Target, a winged helix-turn-helix domain from Prevotella: MVEKKNVTKTTTKRTATKKACVKKAPVKVDLSSENVGFKAGDVYNALVAENRGLAVSEIAKTANISIEEAYLGIGWLLKEGKINSEDEKLVLA

Starting binder, a 124-residue nanobody: QVQLVESGGGLVQAGDSLRLACAASGIAFSVYVMGWFRQAPGKEREYIARIDTGDGRTYYADSVKGRYTISRDNAKNTAYLQMNSLKPEDTANYYCAAAFPAIDSSSERFYQYWGQGTQVTVSS

Predicted starting complex, target first:
């Protein structure tokens, strides 16, 4: 890992102390059955509250959960037939 | 924002009846399982009953079977617990809770949302 990042303006100097690029641990998602159920409820409630199809990013924002957590809930709801995928958005069934 | 609000608690005599209500907002009530739990002083919280609000199917802990009845009114987003033949041992703080999806479980770990509780005291 390492990053590199932008450098843009004043360009004129550079310098970079290259900070060591410490690889961050992956985001931990709780994979317990109870948490998956909680995220399914969070996703479902977000769709009910907005009353329209939502993209995954909109669901995550509305429900105040991560994208990864939103996918846990979406997967459960799709398997249970409580939502459908339509034009890259999720809608209530 | 999800909110569960219990009401109907109070002080009663042994043998009396009491009805608790749990008004829910912020959830799609008819797709949730609603449950009741209680906690007596110094004890762990105990499962009492649950109802699938969609089809009305009910389940009860053995300790209350035959004396308590859980019900719901989907038009009011409210679950009820009718408690009959109350005993001093029923004295506790009573909580309603909600689980999604419908989980056929008496374990409190599957309930995401909880009310703040309503006290029921049964004097001998």
């Amino acid at each position: 890992m390492v990053e590199k990042k932008n450098v843009t303006k004043t360009t004129t100097k550079r310098t970079a102390t290259k900070k060591a690029c410490v690889k961050k641990a992956p985001v931990k998602v709780d994979l317990s059955s109870e948490n998956v159920g909680f995220k399914a409820g969070d996703v479902y409630n977000a769709l009910v509250a907005e009353n329209r199809g939502l993209a995954v990013s909109e669901i995550a924002k509305t429900a105040n959960i991560s994208i990864e957590e939103a996918y846990l809930g979406i997967g459960w709801l799709l398997k249970e037939g409580k939502i459908n995928s339509e034009d890259e958005k999720l809608v209530l069934a | 924002q999800v909110q569960l609000v219990e009401s109907g608690g109070g002080l009663v005599q042994a043998g009396d009846s009491l009805r608790l209500a749990c008004a829910a907002s912020g959830i799609a009530f008819s797709v949730y399982v609603m449950g009741w739990f209680r906690q007596a002083p110094g004890k762990e919280r105990e499962y009492i009953a649950r109802i699938d609000t969609g089809d009305g199917r009910t389940y009860y802990a053995d300790s209350v079977k035959g004396r308590y009845t859980i019900s719901r009114d989907n038009a009011k987003n409210t679950a009820y617990l009718q408690m009959n033949s109350l005993k001093p041992e029923d004295t506790a703080n009573y909580y309603c809770a909600a689980a999604f999806p419908a989980i056929d479980s008496s374990s409190e770990r599957f309930y995401q949302y909880w009310g703040q509780g309503t006290q029921v005291t049964v004097s001998s």

The site is mostly helical. From the binder's CDR1 loop, A28 and V31 rest against target Y44, and Y32 hydrogen-bonds to target N45. In CDR3, F100 sits among target A40, G41, Y44, L77 and K82, while F110 lies against target S33 and E34. Binder Q112 and Y113 both hydrogen-bond to target D42, and Q112 also leans on target F38.

All structures here come from a model, and the effects on binding are predicted from them, not measured. Numbering runs sequentially along each chain and follows no antibody scheme. Each round mutates the incumbent, the best design so far.

## Round 1: F110M

Q: What does F110M, a flexible chain in place of a CDR3 ring, do?

A: It ranks about the same and is not kept. Methionine still touches target E34 but lets go of S33, while binder R109 picks up a contact with E34. The ring seems dispensable here.

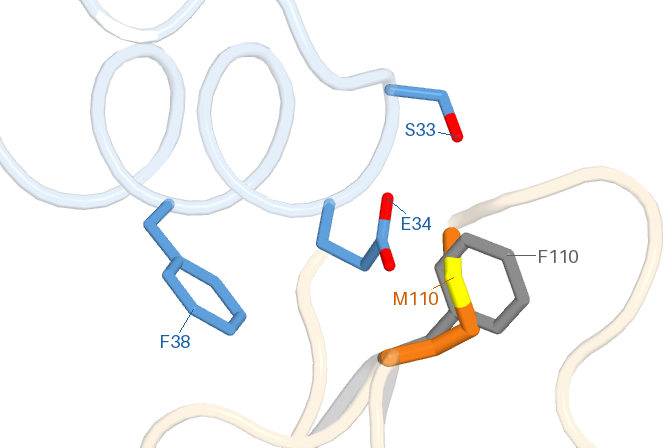
F110M beside target S33, E34 and F38, with the old side chain in gray, the new one in orange and target residues in blue. Dashes in these pictures mark polar contacts in a single prediction; only those that persist from model to model count as bonds in the text.

## Round 2: P101G

Q: How does CDR3 respond to P101G?

A: With a predicted gain, making this the incumbent. The proline only grazes target W76, glycine has no steady contact, and binder F110 loses target S33, so the contacts don't explain the gain. A freer backbone may help the neighbouring F100 settle.

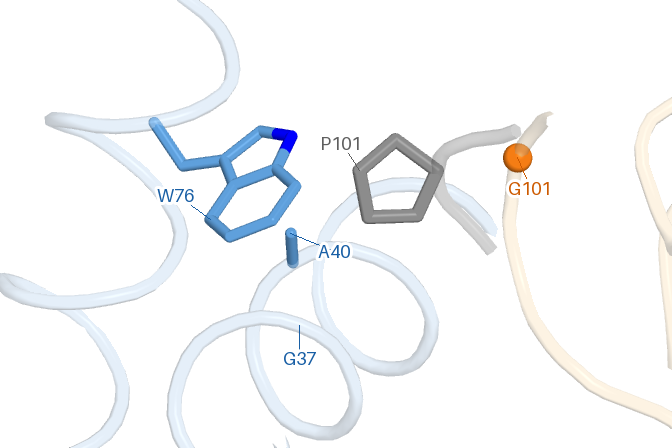
P101G near target G37, A40 and W76.

## Round 3: F100I

Q: What comes of F100I, which puts a branched hydrophobic side chain in CDR3?

A: It ranks far worse. Phenylalanine spans target A40, G41, Y44, L77 and K82, whereas with isoleucine the nanobody cannot be placed reliably. The target's small alanine and glycine probably leave a shallow surface that suits a flat ring.

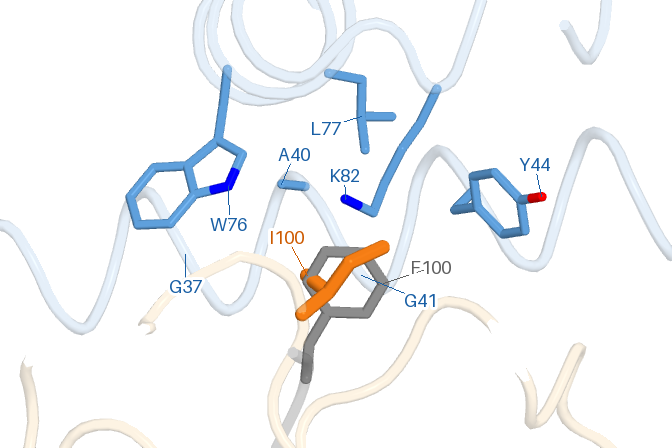
F100I among target A40, G41, Y44, L77 and K82.

## Round 4: V31M

Q: How does the longer side chain of V31M fare in CDR1?

A: It is predicted to boost binding and joins P101G in the incumbent. Methionine keeps valine's contact with target Y44 and extends to K82, whose long hydrocarbon stem may make a good packing partner. Binder F100 meanwhile trades target K82 for W76.

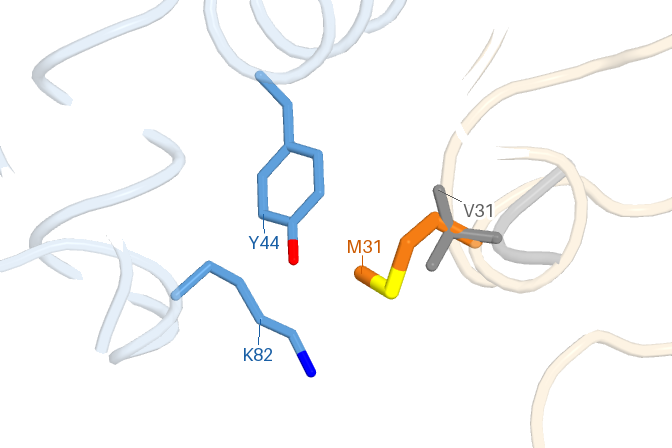
V31M beside target Y44 and K82.

## Round 5: Y111I

Q: What happens with Y111I in CDR3?

A: A large predicted loss. The tyrosine only brushes target F38, yet the isoleucine variant has no dependable binding pose. So light a contact hardly accounts for this, and the tyrosine may instead support the shape of its own loop.

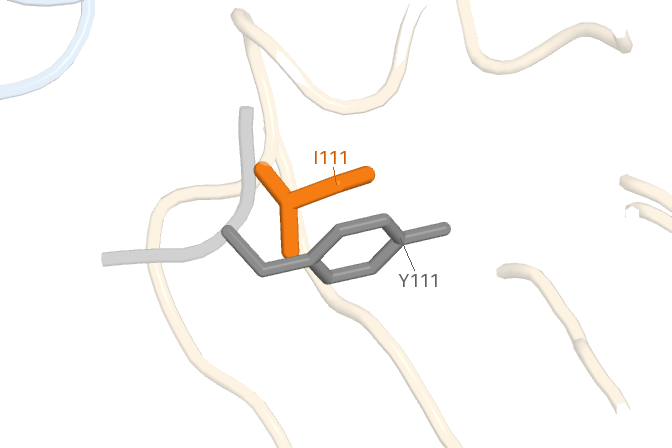
Y111I, with no target residue close enough to draw.

## Round 6: F100R

Q: What does a positive charge in CDR3, through F100R, bring?

A: The variant is expected to be a far weaker binder. The incumbent's ring nestles against target A40, G41, Y44, W76 and L77, and no convincing complex emerges with arginine. This largely nonpolar patch probably offers little to offset burying a charge.

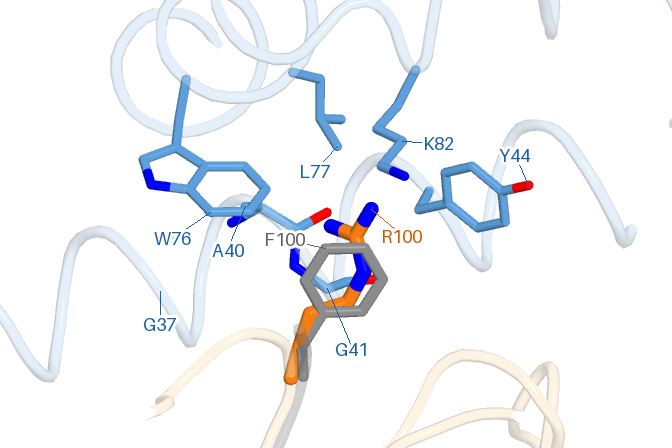
F100R laid onto the earlier design's pose, among target A40, G41, Y44, W76 and L77.

## Round 7: A28I

Q: How does A28I, which adds bulk to CDR1, compare?

A: It ranks far worse. Alanine touches target Y44, and its backbone hydrogen-bonds to target N45 in the incumbent. Isoleucine gives up both and meets target V48 instead, suggesting that the larger side chain pushes this stretch of loop out of place.

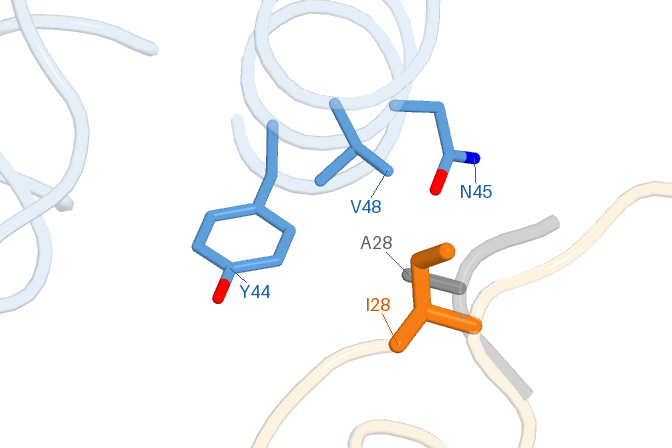
A28I beside target Y44, N45 and V48.

## Round 8: F100H

Q: What about a different aromatic ring in CDR3, with F100H?

A: It is predicted to diminish binding sharply. Phenylalanine's fit against target A40, G41, Y44, W76 and L77 gives way to an uncertain pose. Histidine is flat but smaller and more polar, so a ring alone is apparently not enough.

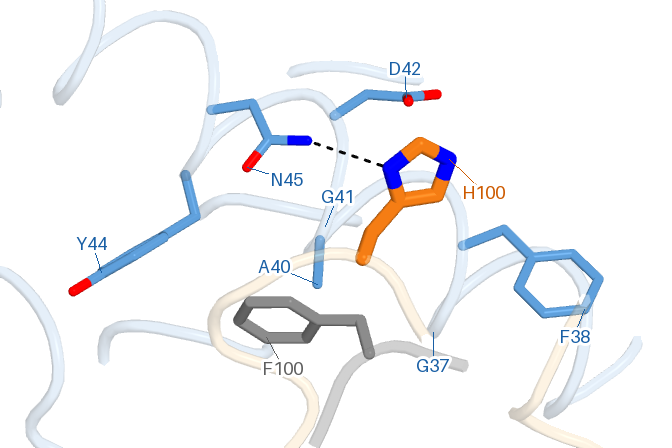
F100H near target residues including A40, G41, D42 and Y44.

## Round 9: S107R

Q: What is the effect of S107R in CDR3?

A: The ranking is essentially unchanged, and the incumbent keeps its serine. Neither side chain holds a steady contact with the target, which may be why the swap is tolerated. Binder R109 loses its contact with target E34 at no evident cost.

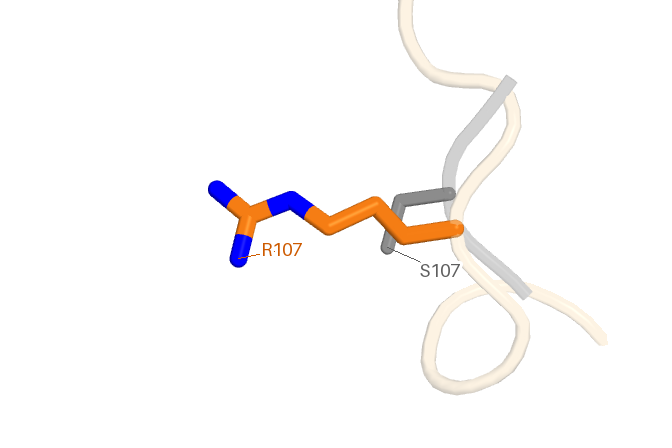
S107R, with no target residue near enough to show.

## Round 10: F100T

Q: How does the small, polar side chain of F100T do in CDR3?

A: The predicted loss is large. Where phenylalanine covers target A40, G41, Y44, W76 and L77, threonine leaves the binder's position unresolved. It is probably too short to bridge this patch, and its hydroxyl is a poor match for a nonpolar surface.

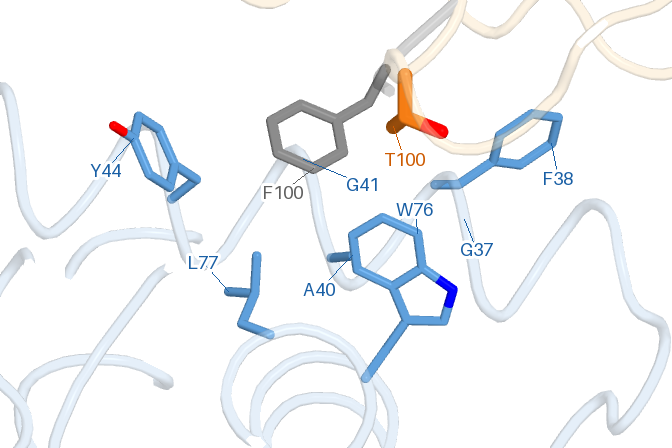
F100T laid onto the earlier design's pose, with target A40, G41, Y44, W76 and L77.

## Round 11: Q112I

Q: What follows when Q112I makes a polar CDR3 residue hydrophobic?

A: A much weaker binder is expected. Glutamine lies against target F38 and hydrogen-bonds to D42, and the variant cannot be placed with confidence. Isoleucine has no side-chain donor for the aspartate, a plausible cause, though its branched shape could matter too.

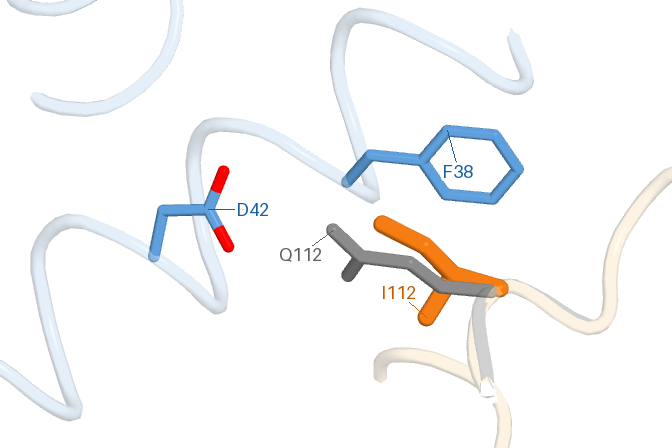
Q112I laid onto the earlier design's pose, beside target F38 and D42.

## Round 12: Y32A

Q: Where does Y32A in CDR1 rank?

A: Far worse than the incumbent. Tyrosine both touches target N45 and hydrogen-bonds to it, while alanine yields no trustworthy pose. A methyl group presumably replaces neither the ring's reach nor the hydroxyl's pairing with the asparagine.

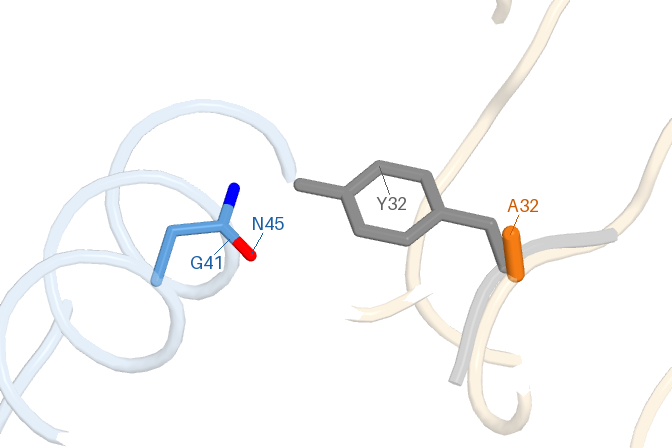
Y32A laid onto the earlier design's pose, near target G41 and N45.

## Round 13: Y111N

Q: How does CDR3 take the small amide of Y111N?

A: With a large predicted loss. Asparagine grazes target F38 just as tyrosine does. Binder I103 even gains a contact with target W76, and binder Q112 a hydrogen bond to the F38 backbone. These contacts don't explain the loss, but a loop-supporting role for tyrosine would fit both this result and Y111I.

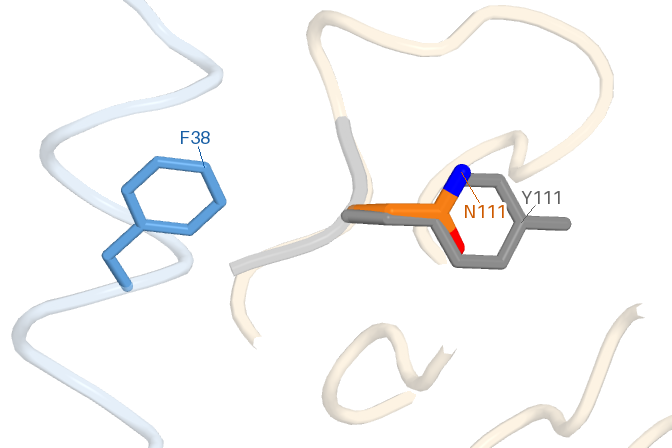
Y111N beside target F38.

## Round 14: G54D

Q: What does G54D, a negative charge in CDR2, do?

A: It ranks better and is carried forward with P101G and V31M. Neither glycine nor aspartate steadily touches the target, so the contacts offer no reason. Aspartate might restrict the loop's flexibility or act through longer-range electrostatics.

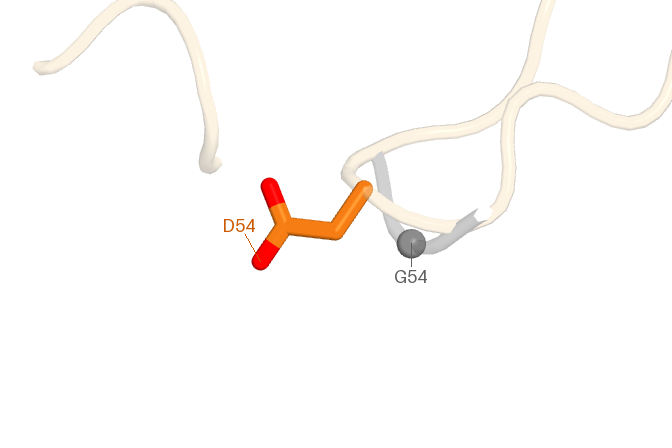
G54D, with no target residue within drawing distance.

## Round 15: M31I

Q: How does M31I in CDR1 compare with the incumbent?

A: It is predicted to diminish binding greatly. Isoleucine keeps methionine's contact with target Y44 but loses K82. Like the original valine, it branches next to the backbone and seems to lack the reach.

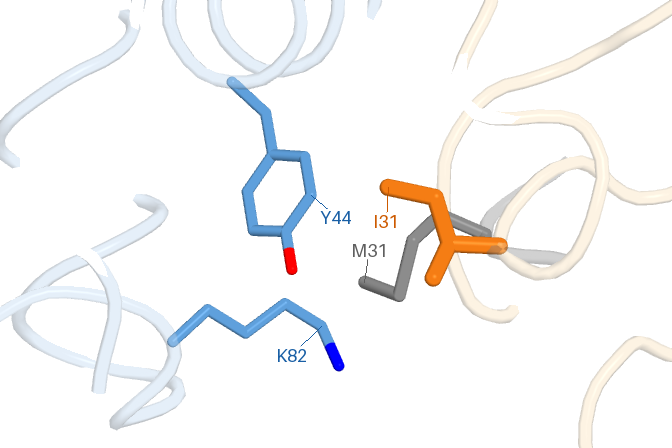
M31I beside target Y44 and K82.

## Round 16: M31L

Q: And M31L, with the branch one carbon farther out?

A: This also ranks far worse, so methionine stays. Leucine likewise meets target Y44 and misses K82. Valine, isoleucine and leucine are all hydrophobic, which points to length and flexibility as methionine's advantage.

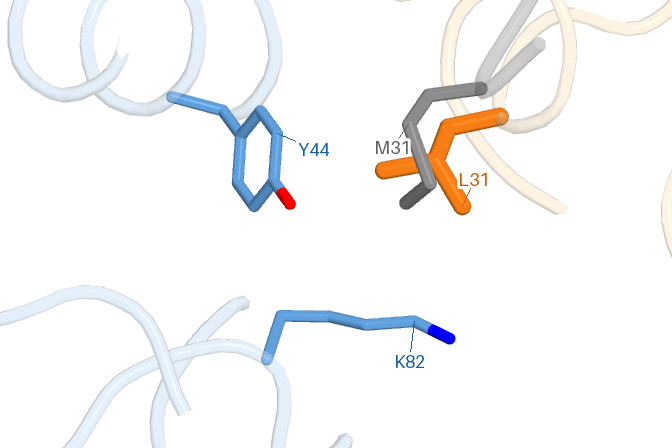
M31L beside target Y44 and K82.

## Round 17: F100L

Q: What does F100L, from aromatic to aliphatic, do in CDR3?

A: It brings a large predicted loss and is dropped. In this incumbent, phenylalanine contacts target A40, G41, Y44 and L77, and leucine gives no reliable arrangement. As with isoleucine, hydrophobicity without a broad, flat face appears insufficient.

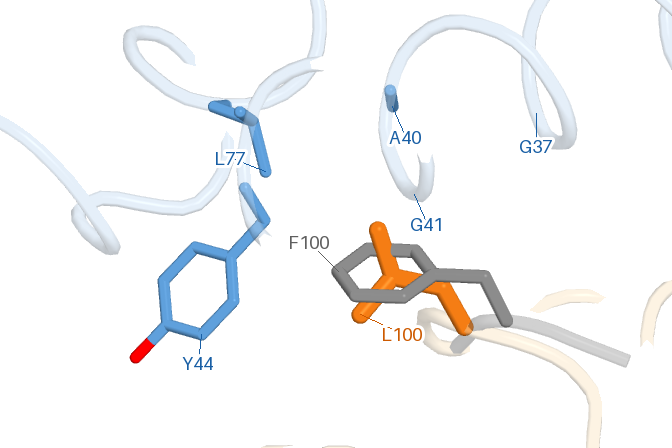
F100L among target G37, A40, G41, Y44 and L77.

## The design and its target

The best design carries V31M, G54D and P101G: QVQLVESGGGLVQAGDSLRLACAASGIAFSMYVMGWFRQAPGKEREYIARIDTDDGRTYYADSVKGRYTISRDNAKNTAYLQMNSLKPEDTANYYCAAAFGAIDSSSERFYQYWGQGTQVTVSS

It ranks far better than the starting nanobody, and its interface is predicted with moderate confidence.

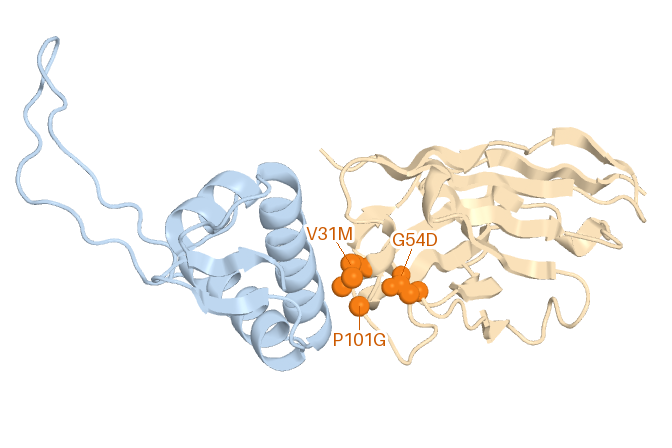
The whole final complex, with the target in pale blue, the binder in pale orange and the side chains that differ from the start as orange spheres.

Against this target, the predictions favor phenylalanine at binder position 100, lying over target A40, G41, Y44 and L77. In CDR1 they favor a small residue at 28, with its backbone near target N45, a long, unbranched methionine at 31 to reach target Y44 and K82, and tyrosine at 32 to hydrogen-bond with N45. Glutamine at 112 suits target F38 and D42. Binder Y113 also bonds to D42, although no round tests it.

The edge near target E34 looks more forgiving. Methionine can stand in for binder F110, and although binder R109 forms a salt bridge with E34 in the final model, its contact comes and goes with little change in rank. Glycine at 101, aspartate at 54 and tyrosine at 111 are favored despite little or no direct contact, so such positions should not be assumed free to change.

The predictions argue against bulk at 28, branched side chains at 31, trimming Y32, a hydrophobic swap at 112, and smaller residues at 111. At 100, they disfavor every aliphatic, polar or charged replacement tried for the large, nonpolar ring.